User: How does a small helical binder grip a surface where oily methionines and aromatic rings lie among charged side chains and exposed backbone? My target is a bacterial DUF5655 domain-containing protein, and I start from a 65-residue minibinder.

Target: MADEFAKMGESLRAKTGKGLDEWVATARRAGIAGHMALVNHLKSEHGLGHGYANMIVHAANASSSLSQDDDALVQAAFDGAKAHWRPLYDRFAALVQGFGNDVELAPKKGYVSFRRKKQFALLMPSTKDRFDIGLALKGEAPTGKLELAGSWNAMVSHRIRINAGEEPGDDVTGWLRAAYDRAG

Starting binder: SKKARNADIDRMMAEGLLSDTNSMIAYTEKNARDSPDGQAMLAELFDVRAFARAAMELHRRKNGE

Advisor: It has to cover the nonpolar groups while leaving polar ones a partner or access to water. At the start, the binder's first helix lies along target His50, Asn54, Met55 and His58, and its second runs from target Tyr52 toward Met8 and Phe5. All structures and binding effects here are computed predictions rather than measurements. Each variant mutates the working design, the best binder so far, and is compared with it.

User: What happens with tyrosine in place of Gly16 and valine in place of Arg53?

Advisor: Predicted affinity decreases sharply. Binder Gly16 only grazes target His58, Arg53 has no lasting contact, and the variant cannot be placed reliably. The contacts do not explain the loss or show which mutation causes it.

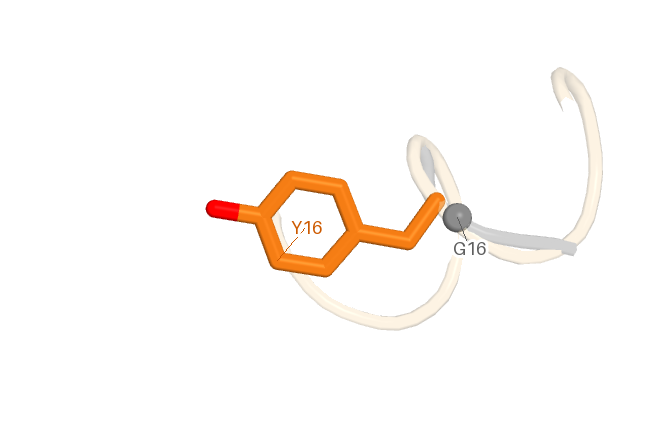
Tyrosine in place of binder Gly16, overlaid on the earlier pose, with the old residue gray, the new one orange and no target residue (blue in close-ups) near enough to draw. Throughout, dashed lines are the polar contacts of just the one model drawn; only those that persist from model to model count as bonds in the text.

User: And arginine in place of Asp8?

Advisor: Predicted binding is essentially unchanged. Binder Asp8, on the first helix, just brushes target Leu66, and arginine finds no regular partner, so charge here seems to matter little. The starting binder remains the working design.

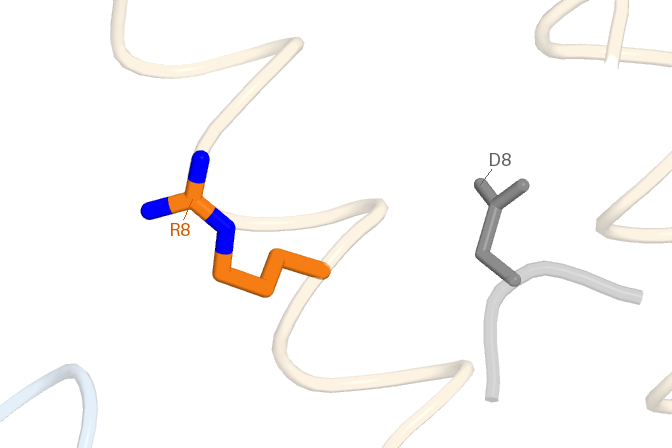
Arginine in place of binder Asp8, with no target residue close enough to draw.

User: What about methionine in place of both Ala55 and Arg61?

Advisor: Affinity is expected to stay about level. These second-helix residues skim target Phe5 and Met1, respectively, and neither methionine settles against the target. The binder shifts, and its Ala54 loses target Met1. Neither mutation is kept.

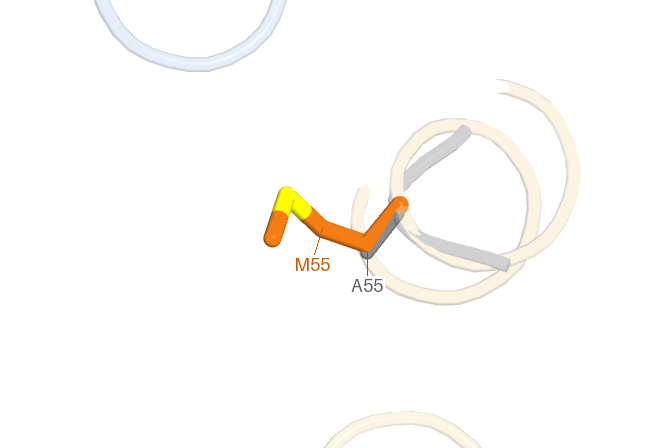
Methionine in place of binder Ala55, with no target residue within drawing range.

User: How does glutamate in place of Phe51 fare?

Advisor: It is predicted to diminish binding greatly. Binder Phe51, on the second helix, rests against target Phe5, Met8 and Met55, while the variant has no dependable pose. Stripping water from a carboxylate to bury it in that oily patch is probably too costly.

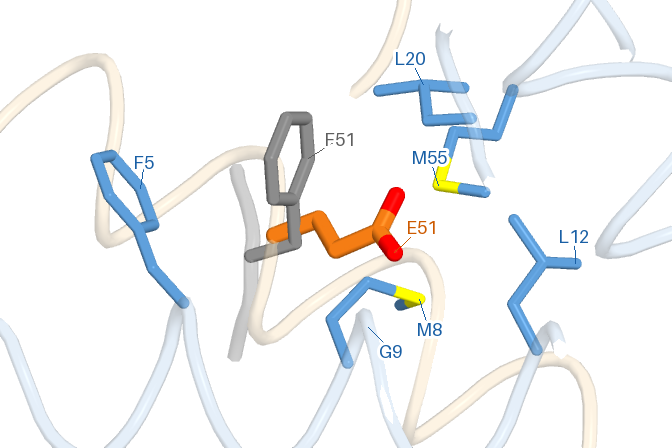
Glutamate in place of binder Phe51, overlaid on the earlier pose near target Phe5, Met8, Leu20 and Met55.

User: Suppose I put lysine in place of Asp8, glutamine in place of Leu17 and isoleucine in place of Met24?

Advisor: That gives a large predicted loss, with no convincing placement. In the working design, binder Leu17 covers target Met55 and His58, and binder Met24 meets target His50 and Asn54. Polar glutamine or branched isoleucine could spoil this first-helix packing, but the mutations cannot be judged separately.

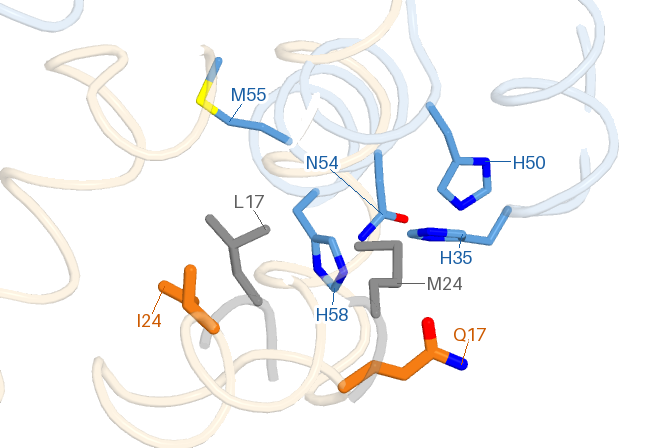
Glutamine in place of binder Leu17 and isoleucine in place of Met24, overlaid near target His50, Asn54, Met55 and His58.

User: What does arginine in place of Glu44 do?

Advisor: It is expected to reduce affinity severely. Binder Glu44, on the second helix, lies against target Gly49 and Tyr52 and hydrogen-bonds to the backbone of target Gly51 and Tyr52. These begin a helix, where free amide NH groups suit a negative acceptor. Arginine is a positive donor, which may be why no reliable pose emerges.

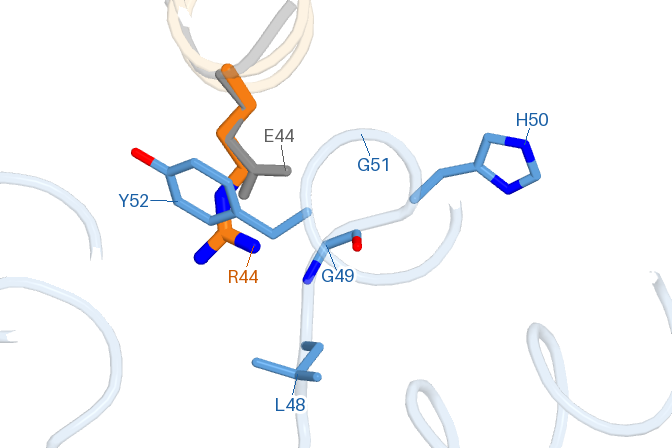
Arginine in place of binder Glu44, overlaid near target Gly49, His50, Gly51 and Tyr52.

User: How about aspartate in place of Ala4, valine in place of Phe51 and phenylalanine in place of Glu57?

Advisor: Predicted affinity decreases, and the pose becomes uncertain. Beforehand, binder Ala4 has no stable partner, Glu57 touches target Met1, and binder Phe51 covers the oily patch. Valine may fit that patch poorly, though either other mutation could contribute.

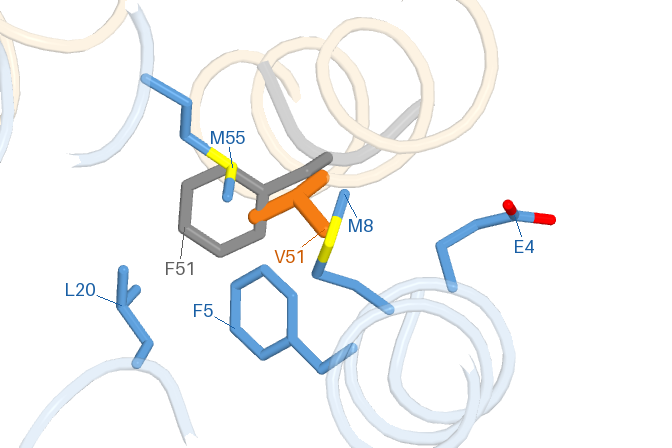
Valine in place of binder Phe51, overlaid near target Phe5, Met8 and Met55.

User: And serine in place of Gly16 with glutamate in place of Asp47?

Advisor: No appreciable change in binding is predicted. Serine, like glycine, hardly reaches target His58. Binder Glu47 keeps aspartate's hydrogen bonds to target Ser11 and Tyr52 and adds a salt bridge to target Lys15, while the pose shifts and binder Ala54 leaves target Met1. These changes may offset each other, and the working design stays.

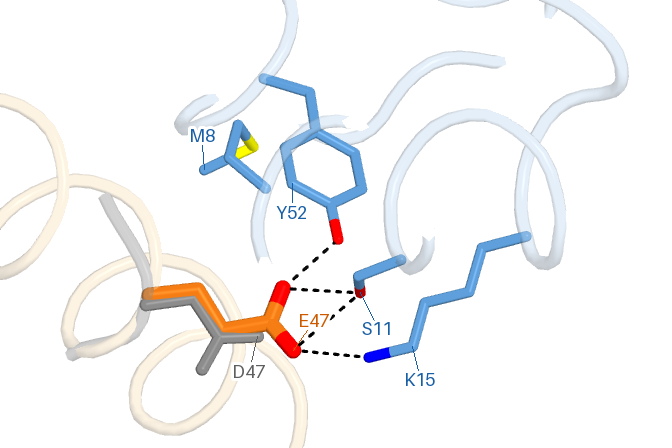
Glutamate in place of binder Asp47, with target Met8, Ser11, Lys15 and Tyr52.

User: What of glutamine in place of Arg5, serine in place of Leu17 and tyrosine in place of Glu57?

Advisor: Together they are predicted to diminish binding steeply. Binder Arg5 sits near the like-charged target Arg28, so removing its charge looks harmless, yet the variant has no trustworthy pose. Losing binder Leu17's packing against target Met55 and His58 is a plausible cause, although binder Glu57, beside target Met1, changes too.

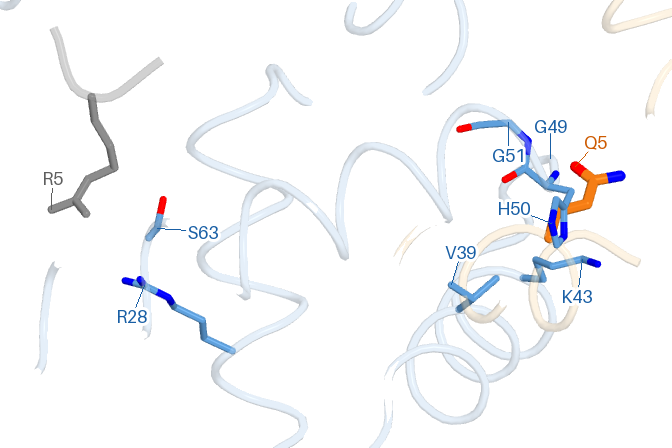
Glutamine in place of binder Arg5, overlaid on the earlier pose, with target residues including Arg28, Val39 and Lys43.

User: What follows from serine in place of Lys2 and leucine in place of both Glu44 and Val48?

Advisor: The predicted loss is large, and the binder finds no clear position. Its Lys2 only brushes target Asp21, but its Val48 nestles against target Tyr52 and Met55, where leucine might crowd. Leucine at binder position 44 also cannot make glutamate's backbone hydrogen bonds.

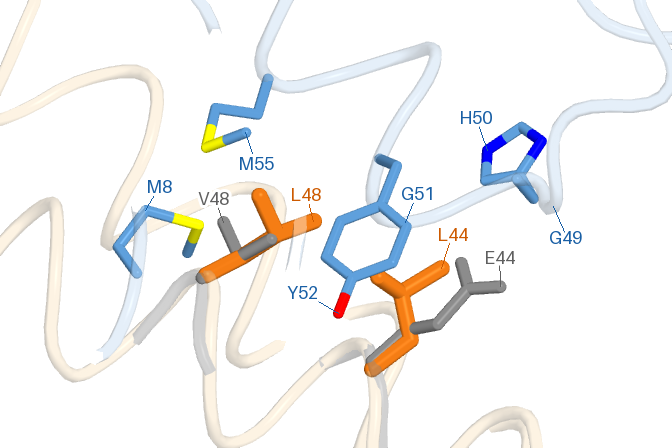
Leucine in place of binder Glu44 and Val48, overlaid near target Gly51, Tyr52 and Met55.

User: What about lysine in place of Asn6?

Advisor: This is predicted to boost binding greatly. Binder Asn6 has no persistent contact, whereas lysine, with its long hydrocarbon stem, lies against target Leu66. The pose shifts: binder Lys2 and Arg5 form salt bridges with target Asp70 and Asp69, binder Ile9 meets target Ser65, and binder Glu57 leaves target Met1. The benefit probably reflects this wider engagement of the first helix. The variant becomes the working design.

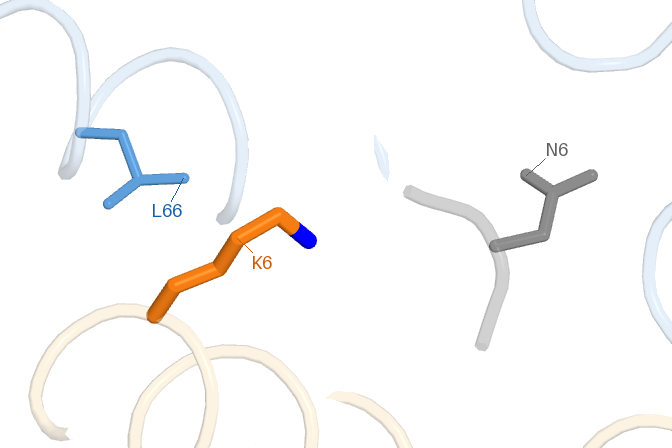
Lysine in place of binder Asn6, beside target Leu66.

User: On that design, what does leucine in place of Glu44 do alone?

Advisor: Predicted affinity decreases drastically, so glutamate stays. Leucine offers bulk for target Gly49 and Tyr52 but no acceptor for the backbone of target Gly51 and Tyr52, and no credible pose remains. Nonpolar packing apparently cannot replace those bonds.

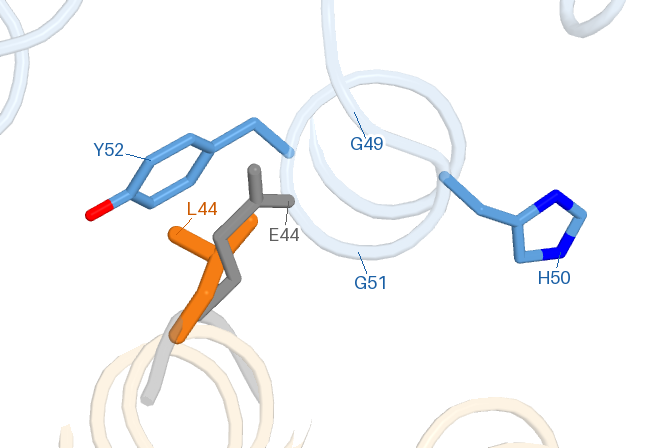
Leucine in place of binder Glu44, overlaid near target Gly49, His50, Gly51 and Tyr52.

User: And isoleucine in place of Asp10 with alanine in place of Phe51?

Advisor: The pair is expected to enhance affinity strongly and is carried forward. Binder Asp10 has no regular partner, while isoleucine leans on target Glu4. Binder Phe51 touches target Phe5, Met8, Leu20 and Met55, of which alanine keeps only Met8. Meanwhile binder Met13 reaches target Phe5, binder Lys2 meets target Leu73, and binder Lys6 pairs with target Asp70. Binder Asp47 loses target Lys15 and Tyr52, and binder Ala54 loses target Glu4.

A small, uncharged residue at position 51 may let the first helix share the oily patch. However, the valine variant brings a predicted loss, and neither mutation here appears alone, so smaller is not necessarily better.

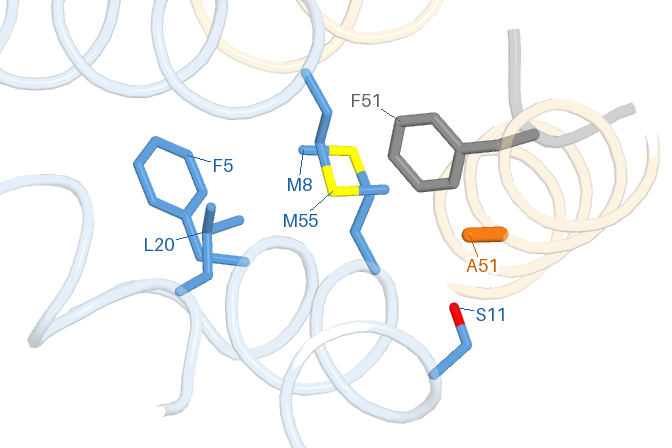
Alanine in place of binder Phe51, with target Phe5, Met8, Ser11, Leu20 and Met55.

User: How do arginine in place of Asp8, aspartate in place of Met12 and leucine in place of Ala14 fare?

Advisor: Predicted affinity increases, and all three enter the working design. None of these first-helix positions holds the target beforehand, and afterward only Leu14 grazes target Met8. Binder Arg5 trades its salt bridge with target Asp69 for a hydrogen bond to the backbone of target Ser65, while binder Lys2 loses target Leu73 and Pro107. These contacts do not clearly explain the gain.

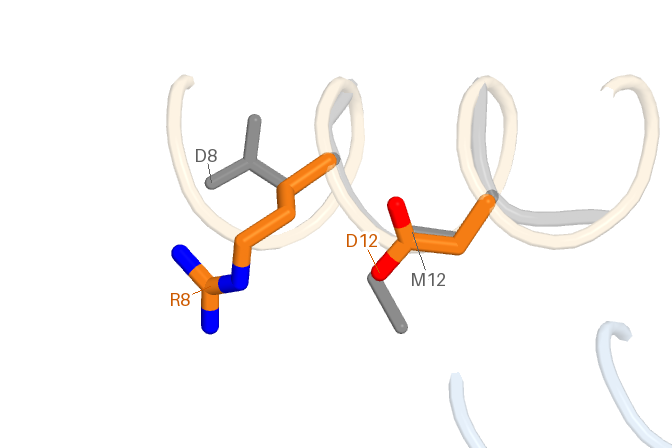
Arginine in place of binder Asp8 and aspartate in place of Met12, with no target residue near enough to show.

User: What happens with glutamine in place of Lys6 and aspartate in place of Tyr27?

Advisor: Predicted binding holds about steady, and neither is adopted. Glutamine rests on target Leu66 as lysine does, and binder position 27 has no lasting contact either way. Binder Met24 picks up target Asn54 without evident benefit.

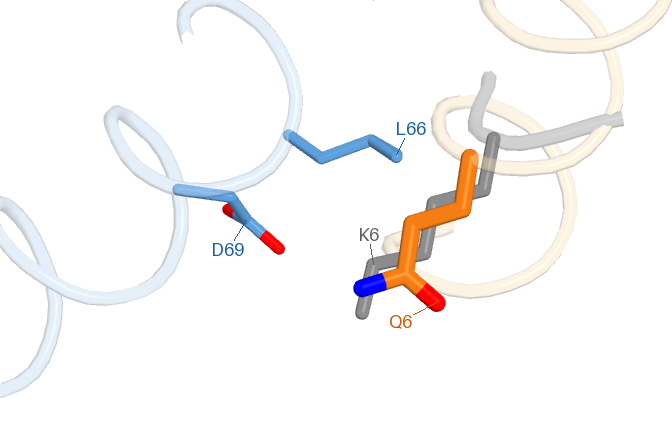
Glutamine in place of binder Lys6, with target Leu66 and Asp69.

User: And serine in place of Glu44?

Advisor: A large loss is predicted, so the working design stands. Serine keeps neither glutamate's packing against target Gly49, Gly51 and Tyr52 nor its backbone hydrogen bonds. Its hydroxyl can accept such bonds, but it is uncharged and probably falls short of the site.

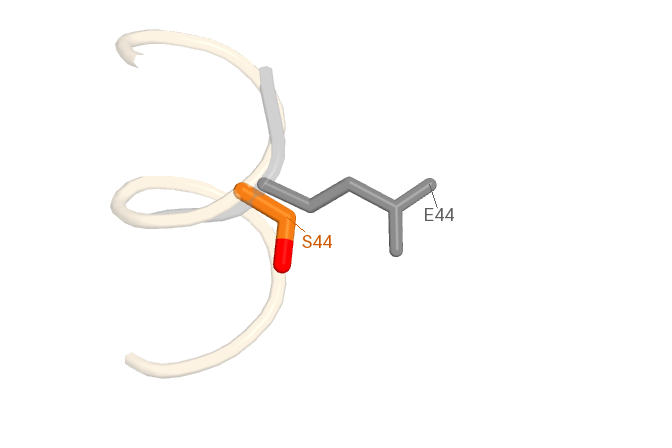
Serine in place of binder Glu44, with no target residue close enough to draw.

User: What about asparagine in place of Lys6 with glycine in place of Ala52?

Advisor: Expected affinity is about the same, and the pair is not kept. Glycine gives up binder Ala52's faint touch on target Met8. Asparagine, the original residue at binder position 6, now lies against target Leu66, which suggests that the intervening mutations hold the first helix there without lysine.

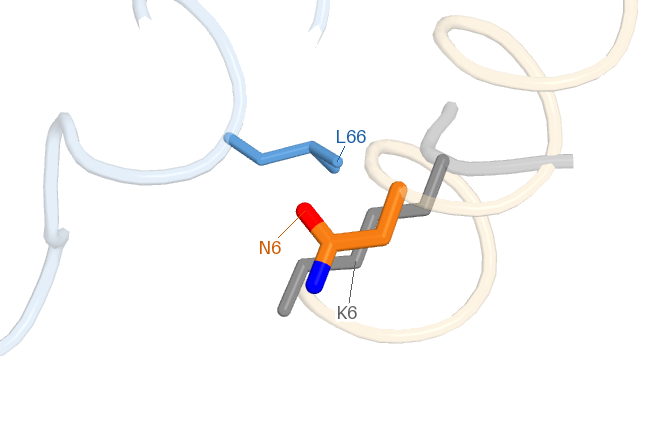
Asparagine in place of binder Lys6, beside target Leu66.

User: How does glutamine in place of Lys6 fare by itself?

Advisor: It leaves predicted affinity effectively unchanged and is not carried forward. Glutamine preserves the contact with target Leu66, while binder Lys2 and Arg5 regain salt bridges with target Asp70 and Asp69. In this setting, positive charge at position 6 appears dispensable.

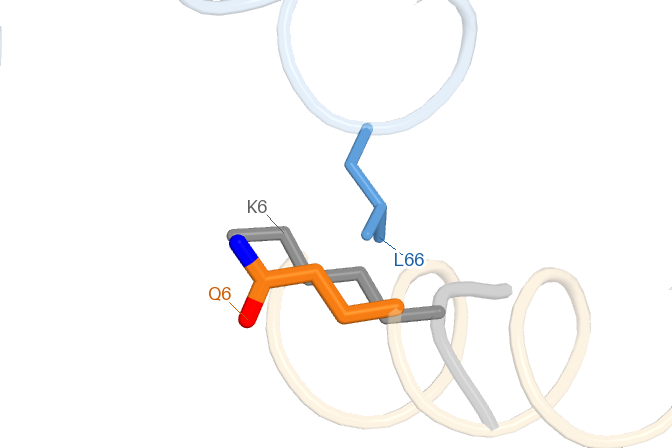
Glutamine in place of binder Lys6, beside target Leu66.

User: Which design comes out best overall?

Advisor: It has lysine in place of Asn6, arginine in place of Asp8, isoleucine in place of Asp10, aspartate in place of Met12, leucine in place of Ala14 and alanine in place of Phe51. Its predicted gain over the start is large, and its interface is modelled with confidence.

Final binder: SKKARKARIIRDMLEGLLSDTNSMIAYTEKNARDSPDGQAMLAELFDVRAAARAAMELHRRKNGE

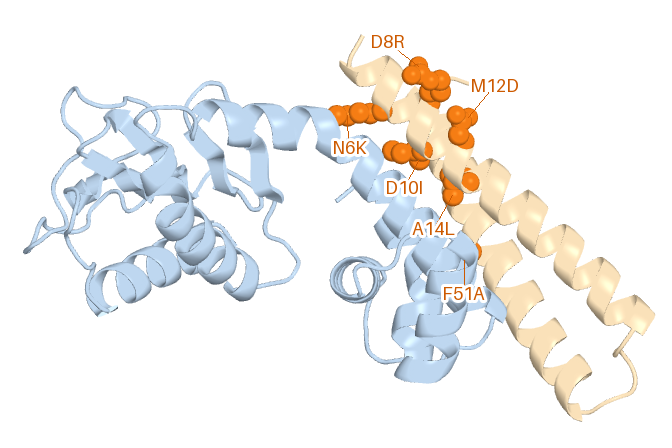
The whole final complex, with the target pale blue, the binder pale orange and side chains that differ from the start as orange spheres.

User: So what does this target want from a binder?

Advisor: Most clearly, the predictions favor glutamate at binder position 44, reaching the backbone of target Gly51 and Tyr52. Arginine, leucine and serine there each bring a large predicted loss.

They also favor nonpolar cover for target Phe5, Met8, Tyr52, Met55 and His58, supplied by binder Met13, Leu17, Val48 and Ala51, with binder Asp20 hydrogen-bonding to target Asn54 and His58 alongside. Position 51 need not be aromatic, at least with Ile10 present, but glutamate there is strongly disfavored. Polar replacements for Leu17 look risky too, though they appear only with other mutations.

The better designs lay binder Lys6, Ile9 and Ile10 against target Leu66, and once that arrangement is established, glutamine or asparagine also serves at position 6. At the end of the second helix, binder His59 and Lys62 offer polar partners to the acidic patch of target Asp3 and Glu4, though no variant tests them. Extra salt bridges at the rim do not reliably raise predicted affinity, so the predictions favor preserving the glutamate anchor and keeping charge out of the oily center.